A single tryptophan sits among the charged and polar side chains of this site on an alphaproteobacterial (S)-ureidoglycine aminohydrolase cupin domain-containing protein. Our binder is a nanobody, numbered sequentially along its chain. Every structure here, and every gain, loss or tie, is computed rather than measured.

Target: MQRFQIVNSVAGLDLGATNPKPTSVSGNQREAAKALFQSNDKALNIGIWDCSPGRFTADRAESSETCYILSGRVTLHDSDGRAQDLGAGDMMTLPKGWRGEWTIHEQTRKIYILHEDTDQSPMIMPLAARTDGSA

Starting nanobody, our first reference: QVQLVETGGGLVQPGGSLKLSCAASGSSISDMDDGWYRQAPGKQRELVATMIRGRPRISEDSVKGRFTISRDNAKNTVYLQMNSLKPEDTAVYYCNAYRGNIGLFQYWGQGTQVTVSS

A model of the two together, with the target as the first chain:
Amino acid sequence: MQRFQIVNSVAGLDLGATNPKPTSVSGNQREAAKALFQSNDKALNIGIWDCSPGRFTADRAESSETCYILSGRVTLHDSDGRAQDLGAGDMMTLPKGWRGEWTIHEQTRKIYILHEDTDQSPMIMPLAARTDGSA
Amino acid sequence: QVQLVETGGGLVQPGGSLKLSCAASGSSISDMDDGWYRQAPGKQRELVATMIRGRPRISEDSVKGRFTISRDNAKNTVYLQMNSLKPEDTAVYYCNAYRGNIGLFQYWGQGTQVTVSS
């Protein structure tokens, strides 16, 4: 029997020890993360992440990532040179295949939702709204 | 999933050399980014070297010119060649591999101890 699981006060959750962000290109960034949920097939992963100021490279080769910014401020940089600022209360999705960089302007915490969707056809819906989205 | 096992640590005298290996199993690491980290007693874990998009980089200034990271995709293994070892290189060395840019898909080894003393 499966039971619901609760994590209270995620904005203040202790994520444990920090580690150097390996893809950091400036700022000697440190990150921490805590997994909150993983589906049985391991394709869906949800957790909390922190990162210190700086800039790092990112590559969504294996999965999409949806992020909700709990605190802090970031700039996403597409490989095409486009940039978008995000702060607390903003949500974005980096689709599978997206590549780019993040600039972290101040200590930032986010909820992340990672999905490795490798074999599902979507429900049939018009996708016009998705064509206006950037990665 | 990927499992990582570090080998090659041990006790060595100052000026000596060691080559650490990080053997991956479960999946190929050829499409992943890799790193070597170390943690000395009483210190935070620090980044030593990375292999990002196939490009090696030595991240710790005190080891530039002495350490080299490399990868053999056919053996699914990442290496750290450590030359001219000094007592301050004493630490547990960890390898890391990951897909994407977030911590959940990071895979860590158990670590291998390197002790440099006379």

## Mutant 1

Do Y98L, N101W and Q106E, all in CDR3, strengthen the binder's hold?

Result: No, predicted binding gets weaker. In the reference, Tyr98 rests on target Pro22, and Asn101 hydrogen-bonds to target Lys21 and Arg60. The mutant cannot be placed reliably, so contacts offer no explanation.

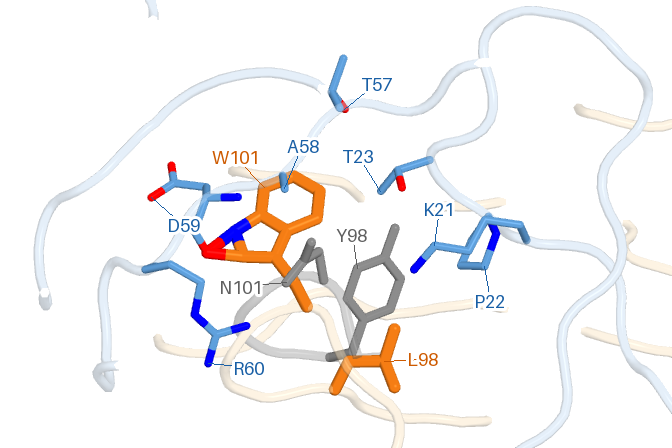
N101W and Y98L near target Lys21, Pro22 and Arg60, with old side chains gray, new ones orange and target residues blue. Each close-up shows one of several predicted models, with close polar atoms joined by dashes; the text goes by what most predictions agree on, which may be fewer bonds.

## Mutant 2

What should we expect from N101D, G103D and F105L in CDR3?

Result: Likely much improved. The pose shifts, and Asp101 hydrogen-bonds along target Arg60, Glu62 and Ser63. Where glycine made no lasting contact, Asp103 forms salt bridges with target Lys21 and Arg60. Leu105 keeps phenylalanine's contact with target Asn45. Charge pairing plausibly helps, though the credit is shared. This becomes the reference.

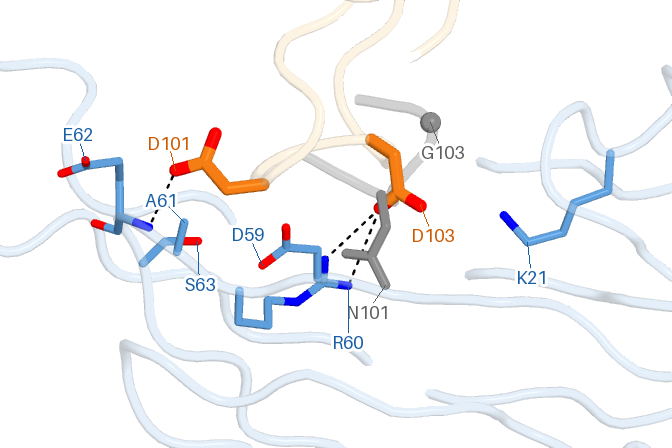
N101D and G103D near target Lys21, Arg60 and Ser63, with the old binder overlaid on the new pose.

## Mutant 3

Which way does binding move with I52V and R53E in CDR2, plus D103E?

Result: Sharply downward, by prediction. In a shifted pose, Glu53 trades a salt bridge with target Asp59 for one with target Arg99. Glu103 leaves its basic partners and lands near target Glu31 and Glu65, where like charges probably repel.

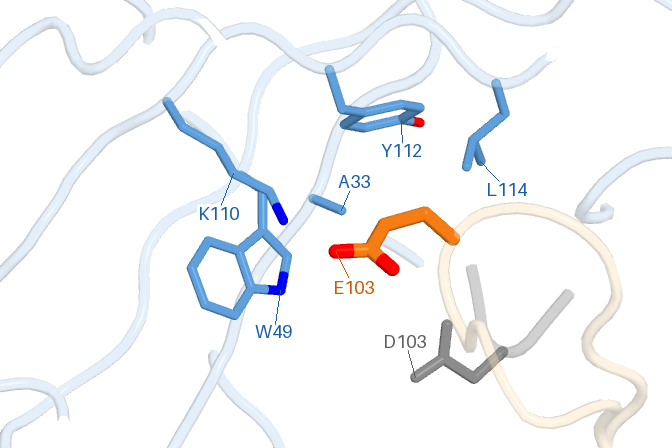
D103E near target Trp49 and Tyr112, with the old binder overlaid on the new pose.

## Mutant 4

Does the R53L, Y98W, L105K mutant enhance binding?

Result: No, it greatly reduces predicted binding. The pose moves, Leu53 cannot pair with target Asp59, and Trp98 only grazes target Pro22. Lys105 loses leucine's packing on target Asn45, perhaps because a charged tip prefers water.

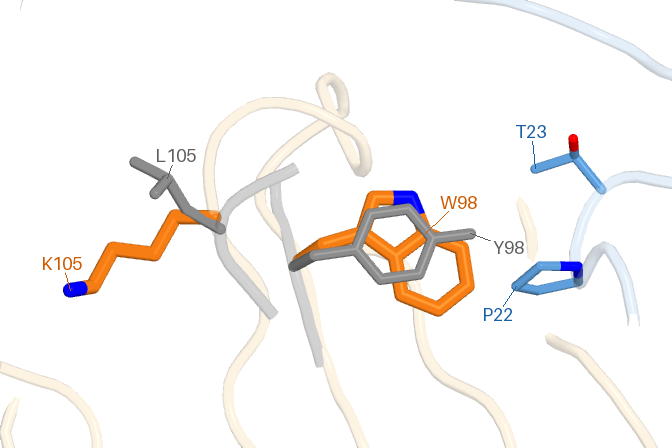
Y98W and L105K with target Pro22 and Thr23, the old binder overlaid on the new pose.

## Mutant 5

Do I52Y, D103E and L104A tighten the hold?

Result: No, modelled binding gets much weaker. Tyr52 gains packing on target Thr23, but Glu103 again misses both salt bridges. Leu104 lies against target Trp49, Tyr112 and Leu114, whereas little alanine reaches only Tyr112, presumably leaving hydrophobic surface uncovered.

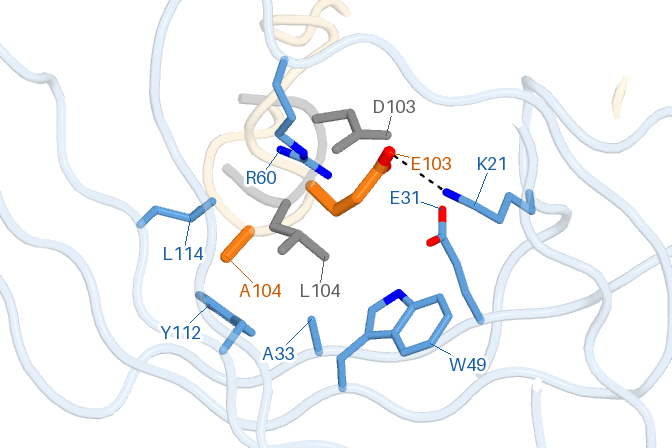
L104A and D103E near target Lys21, Trp49, Arg60 and Tyr112.

## Mutant 6

How should D103Q alone compare with the reference?

Result: Likely impaired. Neutral glutamine loses the salt bridges to target Lys21 and Arg60, and the binder's Asp101 drops a hydrogen bond to target Ser63. Since glutamate also misses those bridges, both charge and short reach seem to matter.

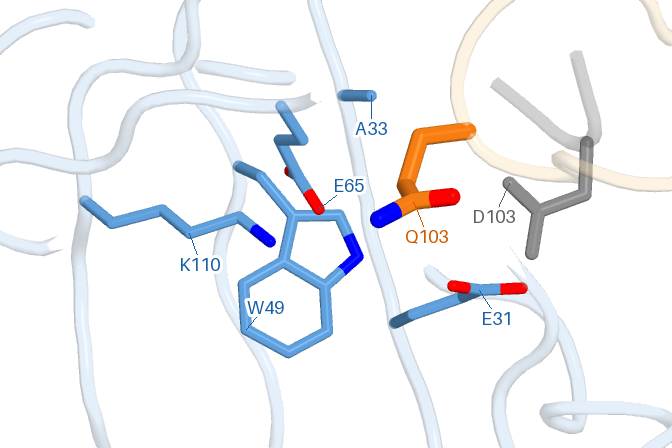
D103Q near target Glu31, Trp49 and Glu65, with the old binder overlaid on the new pose.

## Mutant 7

Where do D101N, I102W and Q106N take binding?

Result: Steeply downward in the prediction. Asn101 gives up aspartate's hydrogen bonds and merely touches target Ala58. Bulky Trp102 only brushes target Leu114, where isoleucine packs, and the shorter Asn106 loses glutamine's hydrogen bond to target Glu31. Any of these could contribute.

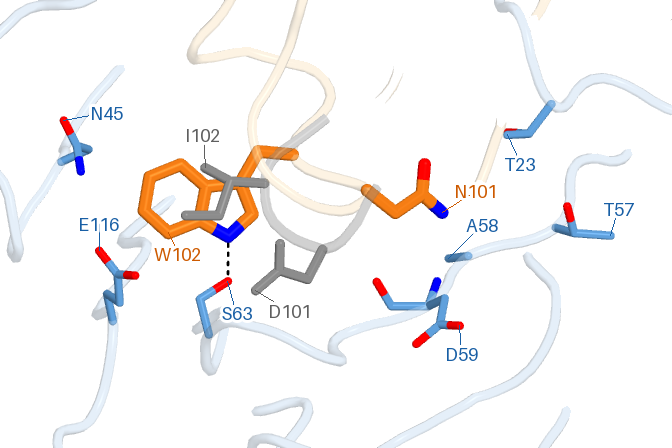
D101N and I102W near target Ala58, Ser63 and Glu116.

## Mutant 8

Do R99P, D101K and D103N enhance binding?

Result: No, computed binding falls greatly. The binder's Arg99 bridge to target Glu116 disappears, along with the contacts of both aspartates. None of the new residues finds a steady partner, suggesting that CDR3 depends on its charge pattern.

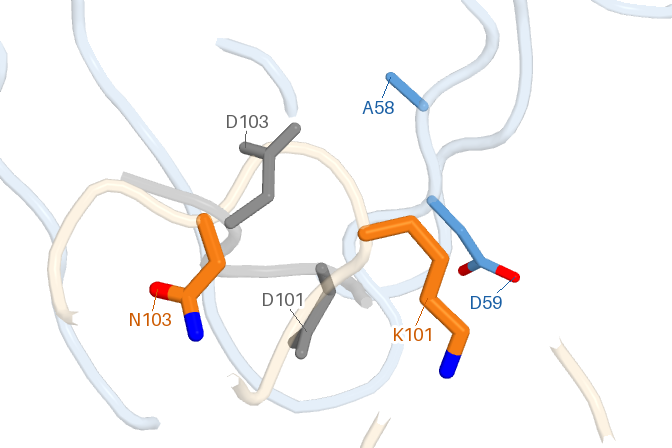
D101K and D103N with target Ala58 and Asp59, the old binder overlaid on the new pose.

## Mutant 9

Does Y98W by itself strengthen the hold?

Result: Yes, it strengthens predicted binding. Both rings pack on target Pro22, so the contacts alone do not say why, though a broader ring may cover proline better. Mutant 4's loss therefore probably involves its other replacements. Trp98 joins the reference.

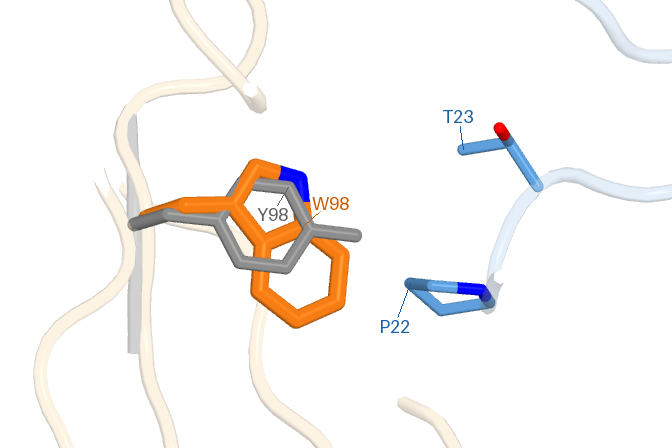
Y98W beside target Pro22 and Thr23.

## Mutant 10

What is the expected outcome of R53G, G100S and L104W?

Result: Likely worse than the reference. Gly53 loses the bridge to target Asp59, while Ser100 adds little. Trp104 still covers target Trp49, Tyr112 and Leu114, but the binder's Asp103 loses target Arg60 and its Leu105 comes unpacked. The larger ring may displace its neighbours.

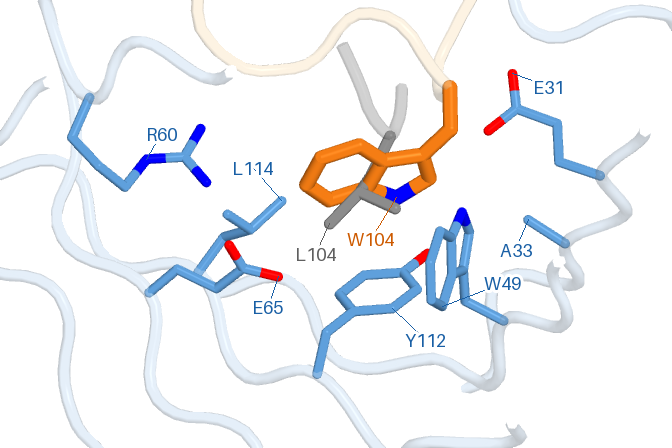
L104W among target Trp49, Glu65, Tyr112 and Leu114.

## Mutant 11

In which direction do D103I and L104W move binding?

Result: Far downward, as modelled. Ile103 touches target Glu31 and Ala33 but cannot form salt bridges. In the shifted pose, Trp104 leaves target Trp49 and Tyr112 for Asn45, keeping Leu114. The new packing apparently cannot repay those losses.

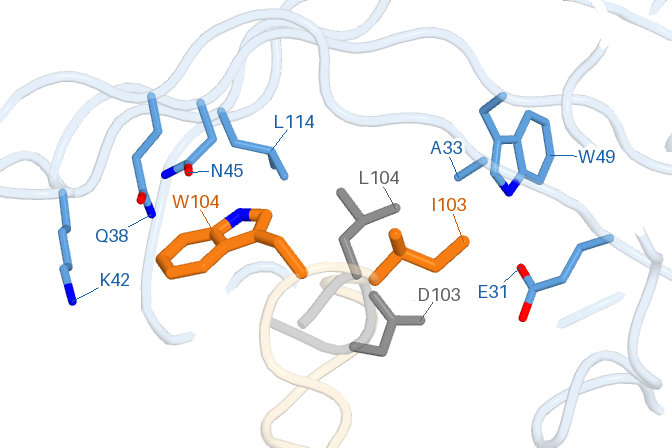
L104W and D103I near target Glu31, Asn45 and Leu114, with the old binder overlaid on the new pose.

## Mutant 12

Does R57H in CDR2 enhance binding?

Result: No, predicted binding is essentially unaltered. Arginine only skims target Ser24 and histidine makes no lasting contact, so little seems at stake. The reference stays.

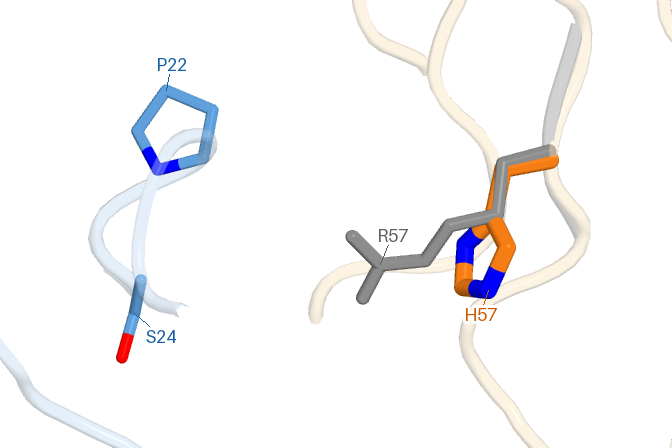
R57H near target Pro22 and Ser24.

## Mutant 13

Does R53Q strengthen the hold?

Result: No, modelled binding stays roughly where it is. Glutamine gives up the salt bridge to target Asp59 but also removes a positive charge near target Arg99, and the effects may cancel. We keep Arg53.

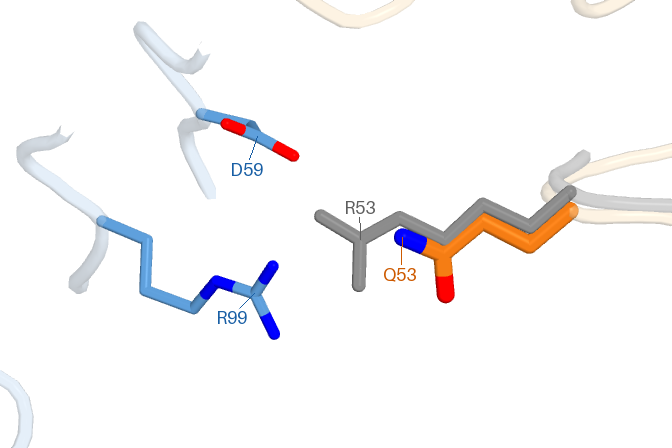
R53Q near target Asp59 and Arg99.

## Mutant 14

What should we expect from G100R and I102R in CDR3?

Result: Likely improved. Arg100, like glycine, hardly touches target Asp59. Arg102 keeps isoleucine's packing on target Leu114, while its charged tip adds a salt bridge to target Glu116 and a hydrogen bond to the backbone of target Lys42. This suggests Arg102 matters more, but neither is tested alone. Both enter the reference.

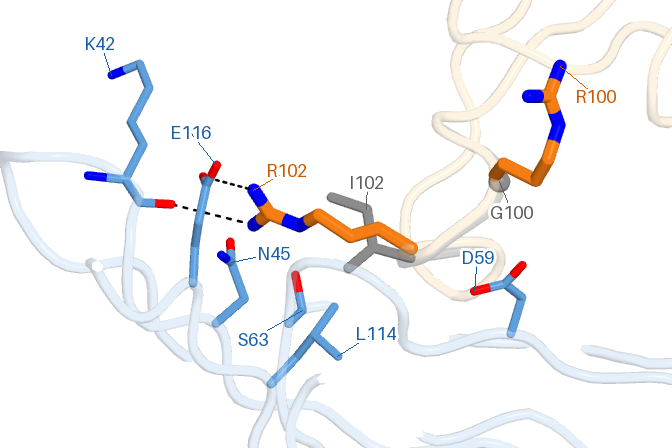
I102R and G100R near target Lys42, Asp59, Leu114 and Glu116.

## Mutant 15

Which way does binding move with L105A?

Result: Sharply downward, by prediction. Leucine packs on target Asn45 and Leu114, and alanine reaches neither. With nothing else replaced, lost packing is the likely cause.

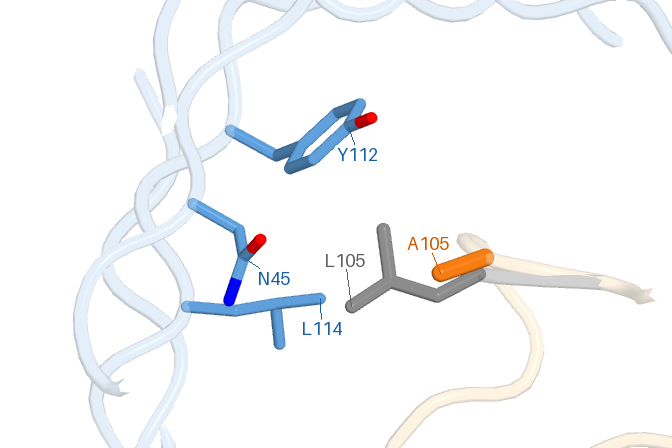
L105A near target Asn45, Tyr112 and Leu114.

## Mutant 16

Does the R99H, L105Y mutant enhance binding?

Result: No, it greatly reduces expected binding. Target Glu116 loses its salt bridges with both binder positions 99 and 102. Tyr105 also fails to keep leucine's packing, so size alone does not seem enough there.

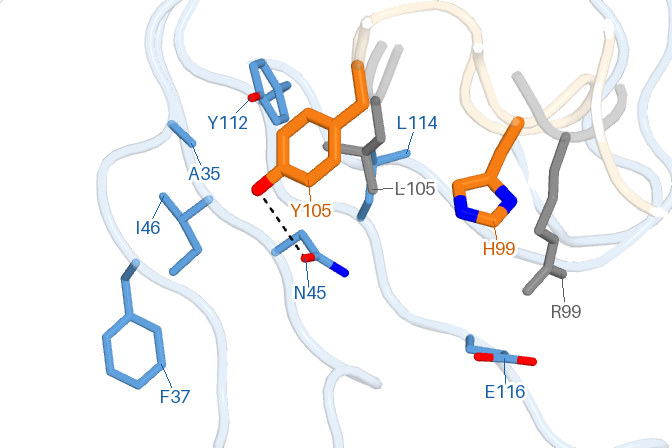
L105Y and R99H near target Asn45, Leu114 and Glu116.

## Mutant 17

Do I52V and D101K strengthen the hold?

Result: No, predicted binding gets much weaker. Val52 loses target Thr23. Lys101 abandons target Arg60 and pairs with target Glu116, while the binder's Arg99 and Asp103 lose their bridges to target Glu116 and Lys21, respectively. One new charge pair apparently disrupts established ones.

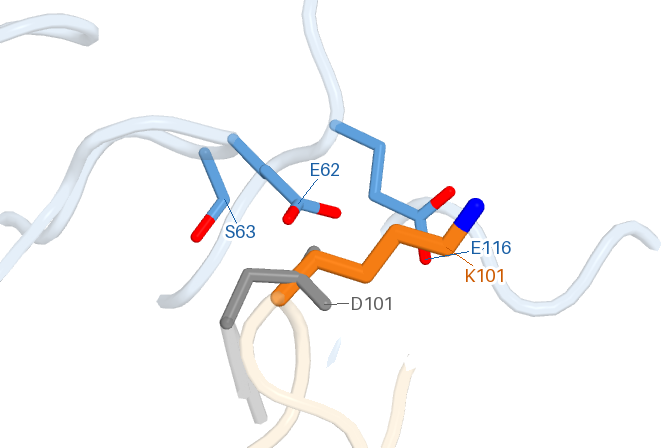
D101K near target Glu62, Ser63 and Glu116, with the old binder overlaid on the new pose.

## What does this target want?

The best design is mutant 14, which carries Y98W, G100R, N101D, I102R, G103D and F105L. It has a confidently modelled interface and is predicted to bind far better than the start.

Final nanobody: QVQLVETGGGLVQPGGSLKLSCAASGSSISDMDDGWYRQAPGKQRELVATMIRGRPRISEDSVKGRFTISRDNAKNTVYLQMNSLKPEDTAVYYCNAWRRDRDLLQYWGQGTQVTVSS

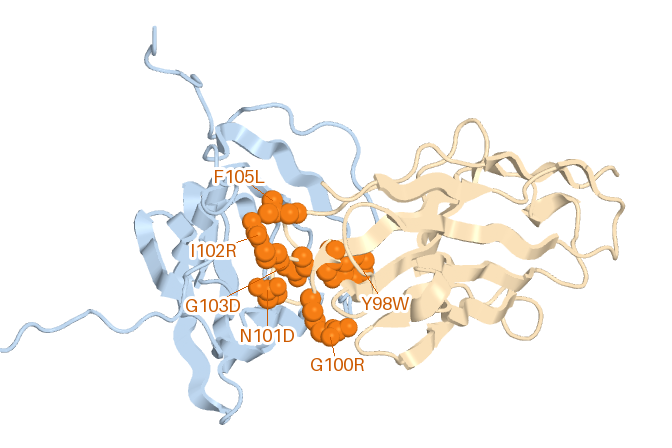
The final complex, with the target pale blue, the binder pale orange and side chains that differ from the start as orange spheres.

The predictions favor a CDR3 with carefully placed charges: Asp103 between target Lys21 and Arg60, Asp101 along the target loop from Arg60 to Ser63, and arginines at 99 and 102 facing target Glu116. They also favor Trp98 on target Pro22, Leu104 on target Trp49 and Tyr112, and Leu105 on target Asn45 and Leu114. Single replacements support the choices at 98, 103 and 105, while the others rest on combined changes.

Unchanged framework residues meet target Pro20 and Arg30, and CDR2 positions 53 and 57 tolerate the single polar replacements tried. The predictions argue against lengthening or neutralizing Asp103, reversing the charge at 101, removing Arg99, shrinking either leucine, or putting tryptophan at 104.